Substitutions in a minibinder against a PaaI family thioesterase

The target is a bacterial thioesterase of the PaaI family. The site spans strands and loops near its N-terminus, together with neighbouring helices and the loop after one of them. None of these binders has been made or assayed, so all structures and binding effects are predictions.

Target sequence: MSARVPVEFRGQPEPFFALLGFDIDEVQPDFCRMRLPFRPALRTGGEMVHGGAIASLIDSAGVVAVWSNVPPEITRGATASMTVHYLAAAEGVDLVAEARIVRRGRSVVFVDVTVSSPDGEPVAKGTLVYKLSGGSSRQG

Starting minibinder, 67 residues: SYVMLFFFRYKGKQYLIVLTYKDGKVSARLFPPGKKSVTIKLELKGPTVREQYEEAKRRFIEYLREQ

This is the structural model for those sequences.
């Protein structure tokens, strides 16, 4: 009888989620929907949501989607690269990110993320390449 | 306020528990695959995050057994 306590116990503090105010709406295998409620601290010098906040939302939603469906031997991961395309200005509005896995390889995961306003208008899109480690084999 | 994210496996599926600490209270939200999320309020008298997580996990596993 083997113990799996270290992986299950290793809670990950996400102070950045609290700092930016990310709210997880839904998590399913290979999927995450995450909201960023608008606050004045998130804006540029005007009313536009800061591009860095949008990029952070993309990264965070992607990470949750990655971890929604990993084999038990995987214990570590990190974003290896991220590309963000800013499609439209978002002025004083909440944002919704939906992250979906495009391909889940043994050690590398490819993620697409869309960001929209509450009206459904596209605001940004991103892709992540996420590296996994900590296992020598996969068990379902 | 702050949050803690915990992933655990149960009967071959991966689950996320989010603990949210706000105003001296903690709540736990489970994101089960294929189902809507479930939130419970925890009366956390335990001193550690591990104890709080284990309590939330225990209650959610009991919930899952009843489904």
């Amino acid at each position: 009888m083997s113990a799996r306590v270290p992986v299950e116990f290793r809670g990950q503090p996400e102070p950045f989620f609290a700092l930016l105010g990310f709210d997880i709406d839904e998590v399913q295998p290979d999927f995450c929907r995450m909201r960023l409620p608008f606050r004045p601290a998130l804006r540029t010098g005007g009313e536009m949501v800061h591009g860095g906040a949008i990029a952070s939302l993309i990264d965070s939603a992607g990470v949750v989607a990655v971890w929604s469906n990993v084999p038990p031997e995987i214990t570590r991961g990190a974003t290896a690269s991220m590309t963000v395309h800013y499609l439209a200005a978002a002025e004083g509005v909440d944002l919704v990110a939906e992250a979906r896995i495009v391909r889940r390889g043994r050690s590398v995961v490819f993620v697409d993320v869309t960001v929209s306003s509450p009206d459904g208008e596209p605001v940004a899109k991103g892709t992540l390449v996420y590296k996994l480690s900590g296992g020598s084999s996969r068990q379902g | 306020s702050y949050v803690m994210l915990f992933f655990f496996r149960y009967k071959g599926k991966q689950y996320l528990i989010v603990l949210t600490y706000k105003d001296g209270k903690v709540s736990a939200r489970l994101f089960p695959p294929g189902k809507k999320s479930v939130t419970i309020k925890l009366e956390l008298k335990g001193p550690t995050v591990r104890e709080q997580y284990e309590e939330a996990k225990r209650r959610f596993i009991e919930y899952l057994r009843e489904q």

At the start, the binder's first strand pairs with the target through a backbone hydrogen bond from Val3 to target Glu14. Further along, binder Phe7 rests against target Trp67, and binder Arg9 hydrogen bonds to the backbone of target Val70. Phe31, on the binder's third strand, covers target Ile24, Glu26 and Val27. Each step modifies the current lead, the best design so far, and is compared with it.

Step 1 makes Q14I and R65K, and computed binding goes up. On the second strand, binder Gln14 hydrogen bonds to the backbone of target Trp67; isoleucine gives up that bond and lies against target Ser68 and Asn69. Binder position 65, in the helix, has no lasting contact with either side chain. Nonpolar packing at 14 may be responsible, but the substitutions are not separated. Both enter the current lead.

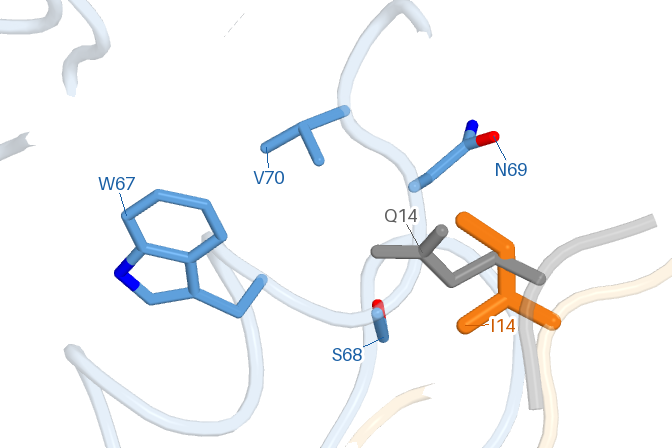
Q14I beside target Trp67, Ser68, Asn69 and Val70, with the old side chain gray, the new one orange and target residues blue. Here and below, any dashes link polar atoms that lie close in one sampled model; the text follows the consensus of the predictions, so the two can differ.

Step 2 tries I14H with P33S, and predicted binding is much weaker. His14 meets target Trp67, Val70 and Ile74. Loop residue 33, formerly grazing target Val27 to Pro29, now hydrogen bonds to the target backbone from Trp67 to Val70. The binder has shifted, and its Val3 no longer pairs with target Glu14, a loss the new bonds apparently cannot repay.

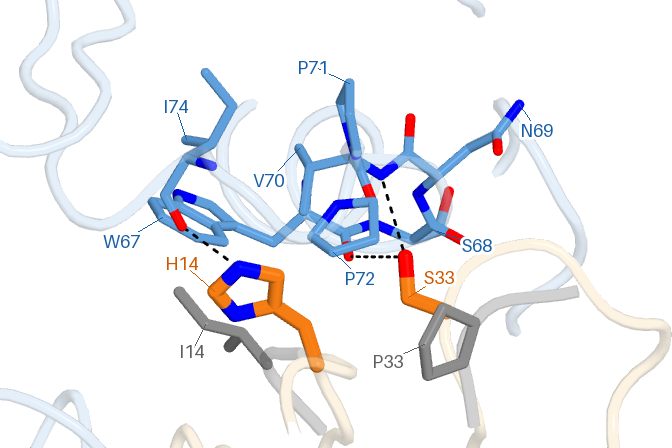
I14H and P33S near target Trp67 to Pro72 and Ile74, with the old binder laid onto the new pose.

With R9L and R29Y in step 3, computed binding drops sharply. In the current lead, Arg9 bonds to the backbone of target Val70, while third-strand Arg29 forms a salt bridge with target Asp23 and bonds to the backbone of target Ile24. The variant cannot be placed reliably. Losing these long hydrogen-bond donors is a plausible cause.

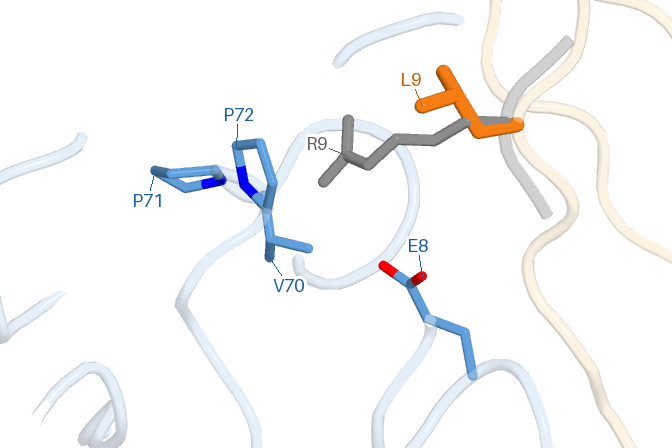
R9L laid onto the earlier pose, near target Glu8, Val70, Pro71 and Pro72.

Step 4 combines R59E and K65R, and predicted binding is weaker. Neither helix position holds a target contact before or after. Binder Leu5 loses its backbone pairing with target Gln12, but the contacts do not show why.

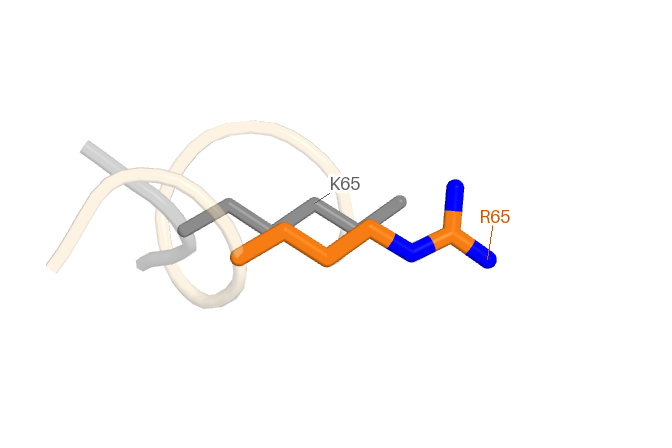
K65R, with no target residue close enough to draw.

F6Y and F7Y, in step 5, send computed binding far down. Binder Phe6 lies along target Phe9 to Gly11, and binder Phe7 sits against target Val64 and Trp67. With tyrosines, no dependable binding arrangement emerges. A hydroxyl may be costly on that nonpolar surface at position 7, although either substitution could be responsible.

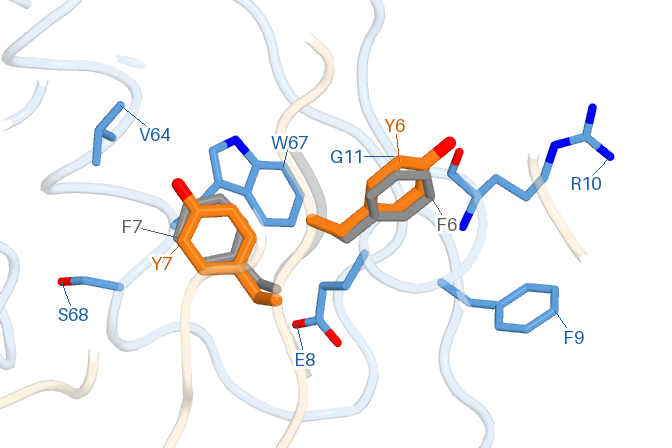
F6Y and F7Y laid onto the earlier pose, near target Phe9, Arg10, Gly11, Val64 and Trp67.

Step 6 introduces Y2D and F31L, giving much weaker predicted binding. Binder Tyr2 rests on target Pro13 and Pro15, whereas aspartate only skims Pro15 and Ala18. Leu31 keeps target Ile24 but loses Val27. Backbone pairing at binder Val3 and Leu5 also disappears, suggesting that one or both rings help seat the sheet.

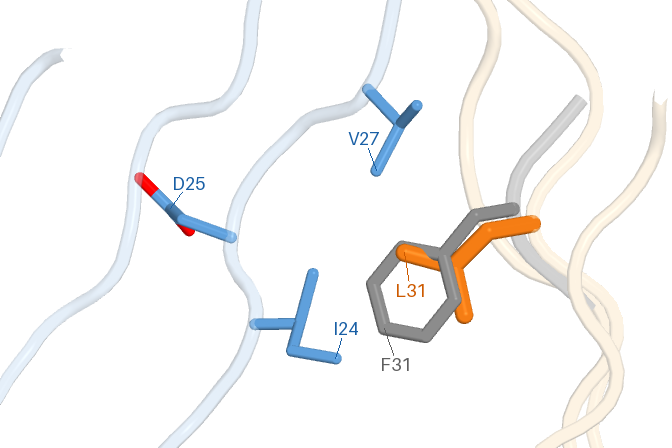
F31L beside target Ile24, Asp25 and Val27.

Step 7 is T39S alone, and computed binding goes down. This fourth-strand position has no persistent target contact in either form, yet binder Leu5 and Gly34 lose backbone hydrogen bonds to the target. Threonine generally favors strands more than serine does, so the effect may pass through the binder's fold.

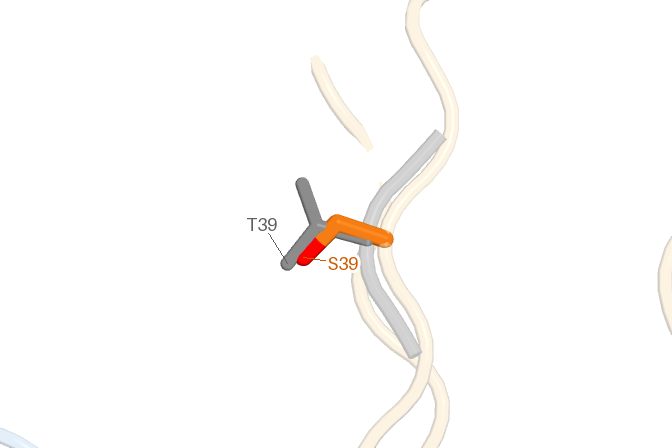
T39S, with no target residue within drawing range.

In step 8, R9Q and F31L leave predicted binding far weaker. There is no trustworthy placement from which to read new contacts. Glutamine lacks the reach and charge of Arg9 at the target's Val70 loop, and leucine offers less surface than Phe31 to target Ile24 and Val27. Either loss could matter.

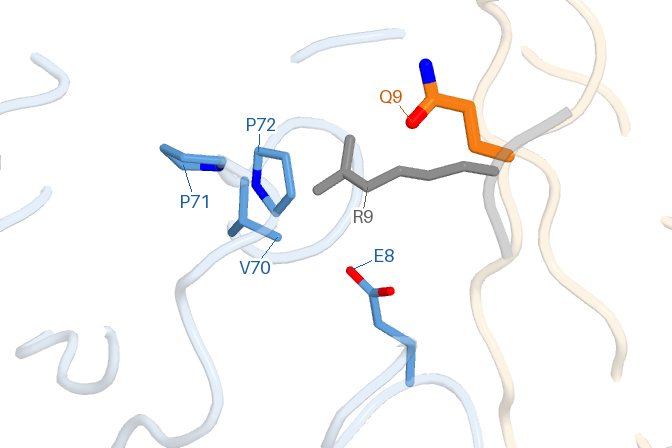
R9Q laid onto the earlier pose, near target Glu8 and Val70 to Pro72.

Step 9 makes only R9M, and computed binding falls steeply. Methionine still touches target Pro72 but cannot donate arginine's hydrogen bond to the Val70 backbone. Binder Tyr2 also leaves target Pro13 and Pro15. This isolates position 9 and suggests that a long side chain is not enough without arginine's charged tip, consistent with the leucine and glutamine variants.

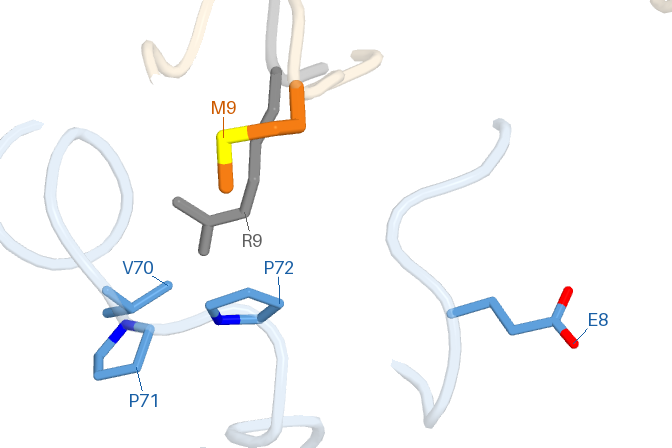
R9M beside target Glu8, Val70, Pro71 and Pro72.

Step 10 pairs L5F with P32W, and predicted binding weakens. Binder Leu5 pairs with target Gln12 and contacts Glu14 and Phe17; phenylalanine instead reaches target Ile24 and Val64. Trp32, like the loop proline it replaces, hardly meets the target. Binder Val3 loses its pairing too, so the larger ring at 5 may displace the strand.

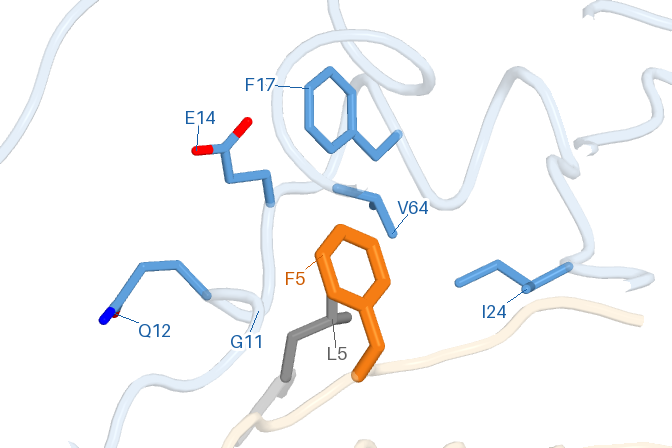
L5F among target Gln12, Glu14, Phe17, Ile24 and Val64.

After Y2F and P32K in step 11, computed binding is lower. Phe2 loses tyrosine's contacts with target Pro13 and Pro15 and only brushes Ala18, while Lys32 scarcely reaches target Val27. Binder Leu5 also loses its backbone pairing. The tyrosine hydroxyl may help position the ring, but its role is not isolated.

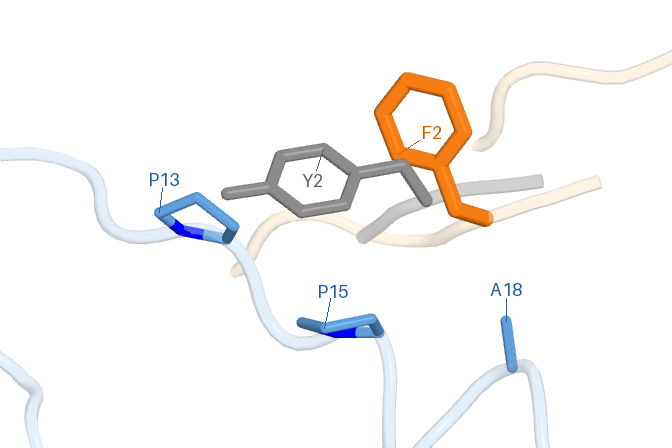
Y2F near target Pro13, Pro15 and Ala18.

Step 12 brings L5I and E54W, and predicted binding is much weaker. Ile5 still contacts target Glu14 and Phe17 but loses the backbone bond to Gln12. Binder helix position 54 has no steady contact either way. Branching close to the backbone at 5 may disturb pairing, or the tryptophan may unsettle the binder.

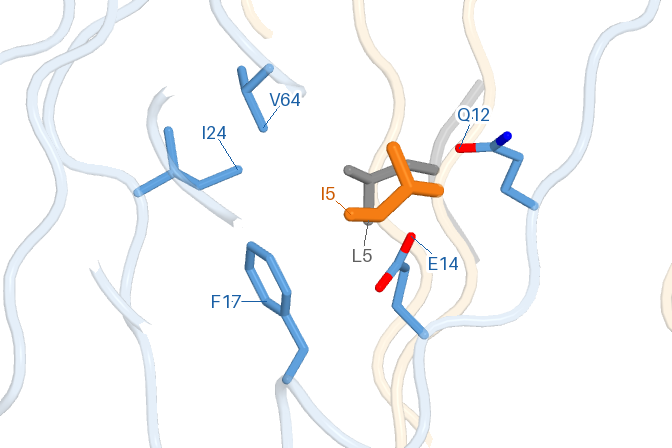
L5I among target Gln12, Glu14, Phe17, Ile24 and Val64.

Step 13 uses F6Q and F31I, and computed binding goes down. Gln6 only grazes target Glu8 and Phe9, where the ring lay along Phe9 to Gly11. Ile31 retains target Ile24 and Val27. Binder Leu5 and Gly34 lose backbone bonds, so either substitution may loosen its surroundings.

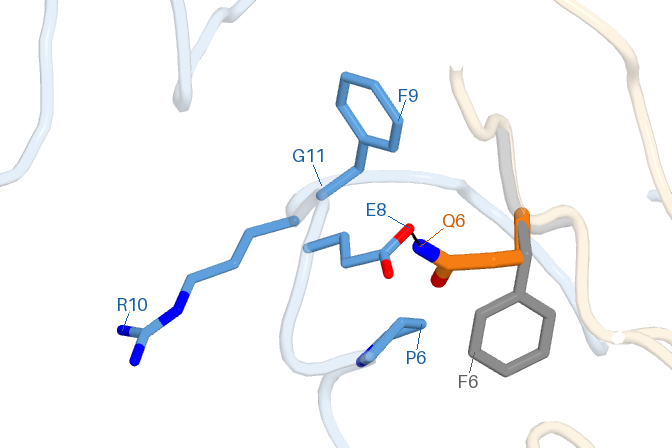
F6Q near target Pro6 and Glu8 to Gly11.

Step 14 is the single substitution P32Q, and predicted binding is stronger. Where proline only brushes target Val27 and Gln28, Gln32 hydrogen bonds through its own backbone to target Gln28. Replacing proline frees a backbone NH and relaxes the loop, which may permit the bond, although the earlier tryptophan and lysine variants, each with a second substitution, lack it. Binder Leu5 gains target Ile24 and binder Phe31 gains target Glu26, while Arg29 loses its salt bridge to target Asp23. P32Q joins the current lead.

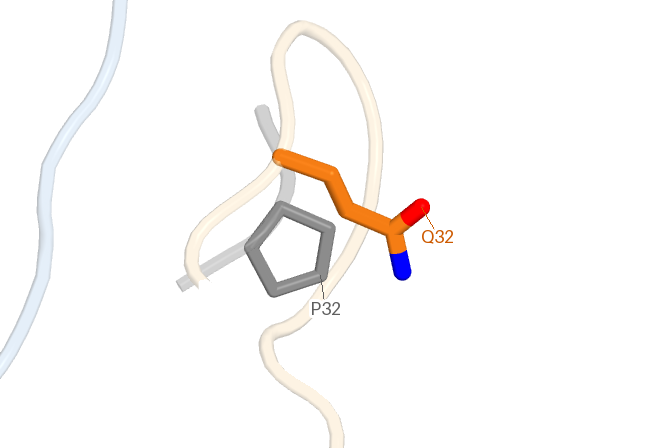
P32Q, with no target residue drawn.

F7L and R50F make up step 15, and computed binding goes down sharply. In the current lead, Phe7 nestles among target Phe9, Val64 and Trp67, while helix residue Arg50 has no lasting contact. The variant finds no reliable position, and the lost ring seems the likelier cause.

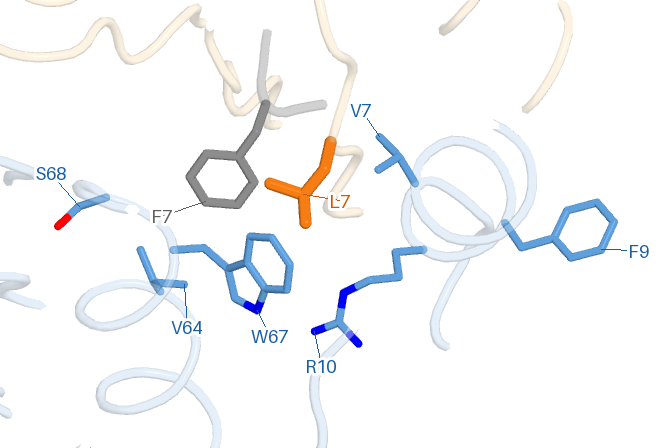
F7L near target Phe9, Arg10, Val64 and Trp67.

Step 16 takes F7L by itself, and predicted binding is again far weaker. Placement is again uncertain, so this substitution suffices without R50F. Leucine is nonpolar but probably cannot match a flat ring against target Phe9 and Trp67.

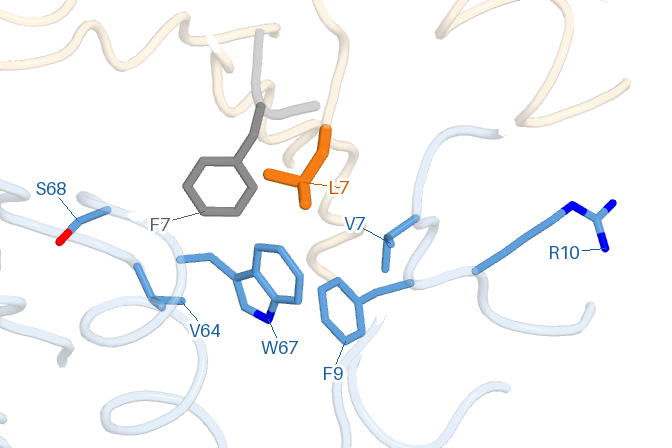
F7L with target Val7, Phe9, Arg10, Val64, Trp67 and Ser68.

Step 17 couples F7L with P33H, and computed binding falls a long way. Binder Pro33 rests on target Pro29 in the current lead, but the variant's contacts cannot be assigned. Since F7L alone causes a large loss, this says little about histidine.

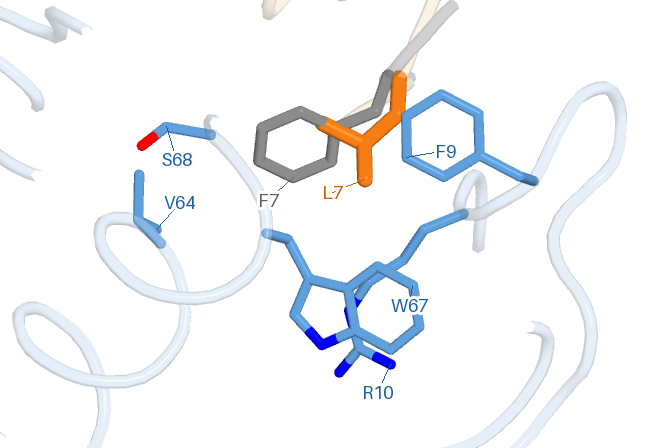
F7L laid onto the earlier pose, near target Phe9, Val64 and Trp67.

Step 18 makes M4Y and F6A, and computed binding goes up. Tyr4 keeps methionine's contacts with target Gln12 and Pro13, and both touches Gly11 and hydrogen bonds to its backbone. Ala6 only skims target Gly11, where Phe6 rested. Binder Phe8 and Tyr10 now reach target Pro6. Tyrosine may take over at Gly11 while alanine makes room, though neither is tested alone. Both are kept.

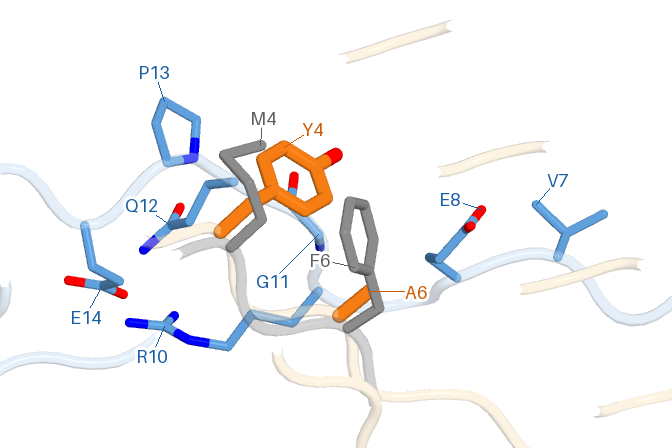
M4Y and F6A beside target Glu8 and Arg10 to Glu14.

The best design overall carries M4Y, F6A, Q14I, P32Q and R65K. Its predicted binding is much stronger than that of the starting design, and its interface is modelled with confidence.

Final sequence: SYVYLAFFRYKGKIYLIVLTYKDGKVSARLFQPGKKSVTIKLELKGPTVREQYEEAKRRFIEYLKEQ

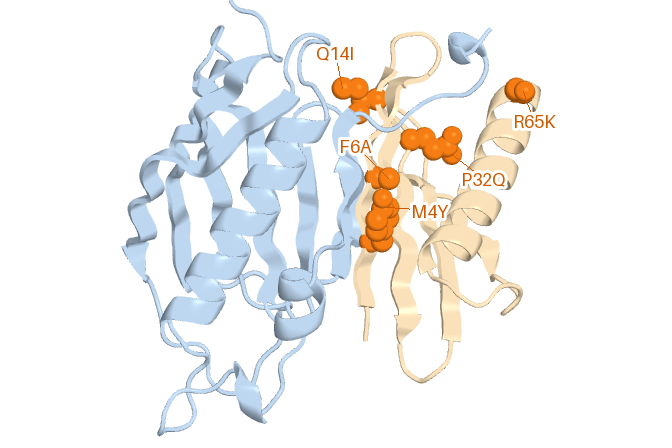
The final complex, with the target pale blue, the binder pale orange and side chains that differ from the start as orange spheres.

The predictions favor a binder whose first strand pairs with the target from Phe9 to Glu14, through the backbones of binder Val3, Leu5 and Phe7. The clearest side-chain preferences are phenylalanine at 7, against target Phe9, Val64 and Trp67, and arginine at 9, bonding to the backbone of target Val70 and Pro71. Paired substitutions point less firmly to tyrosines at 2 and 4, leucine at 5, isoleucine at 14, arginine at 29 and phenylalanine at 31. Position 6 can be small when Tyr4 is present.

The predictions also favor glutamine over proline at 32, in a loop whose backbone bonds to target Gln28. They disfavor removing the ring at 7 or the arginine at 9, and trading strand pairing for new side-chain contacts. Residues away from the interface also call for care, since even serine in place of binder Thr39 weakens predicted binding.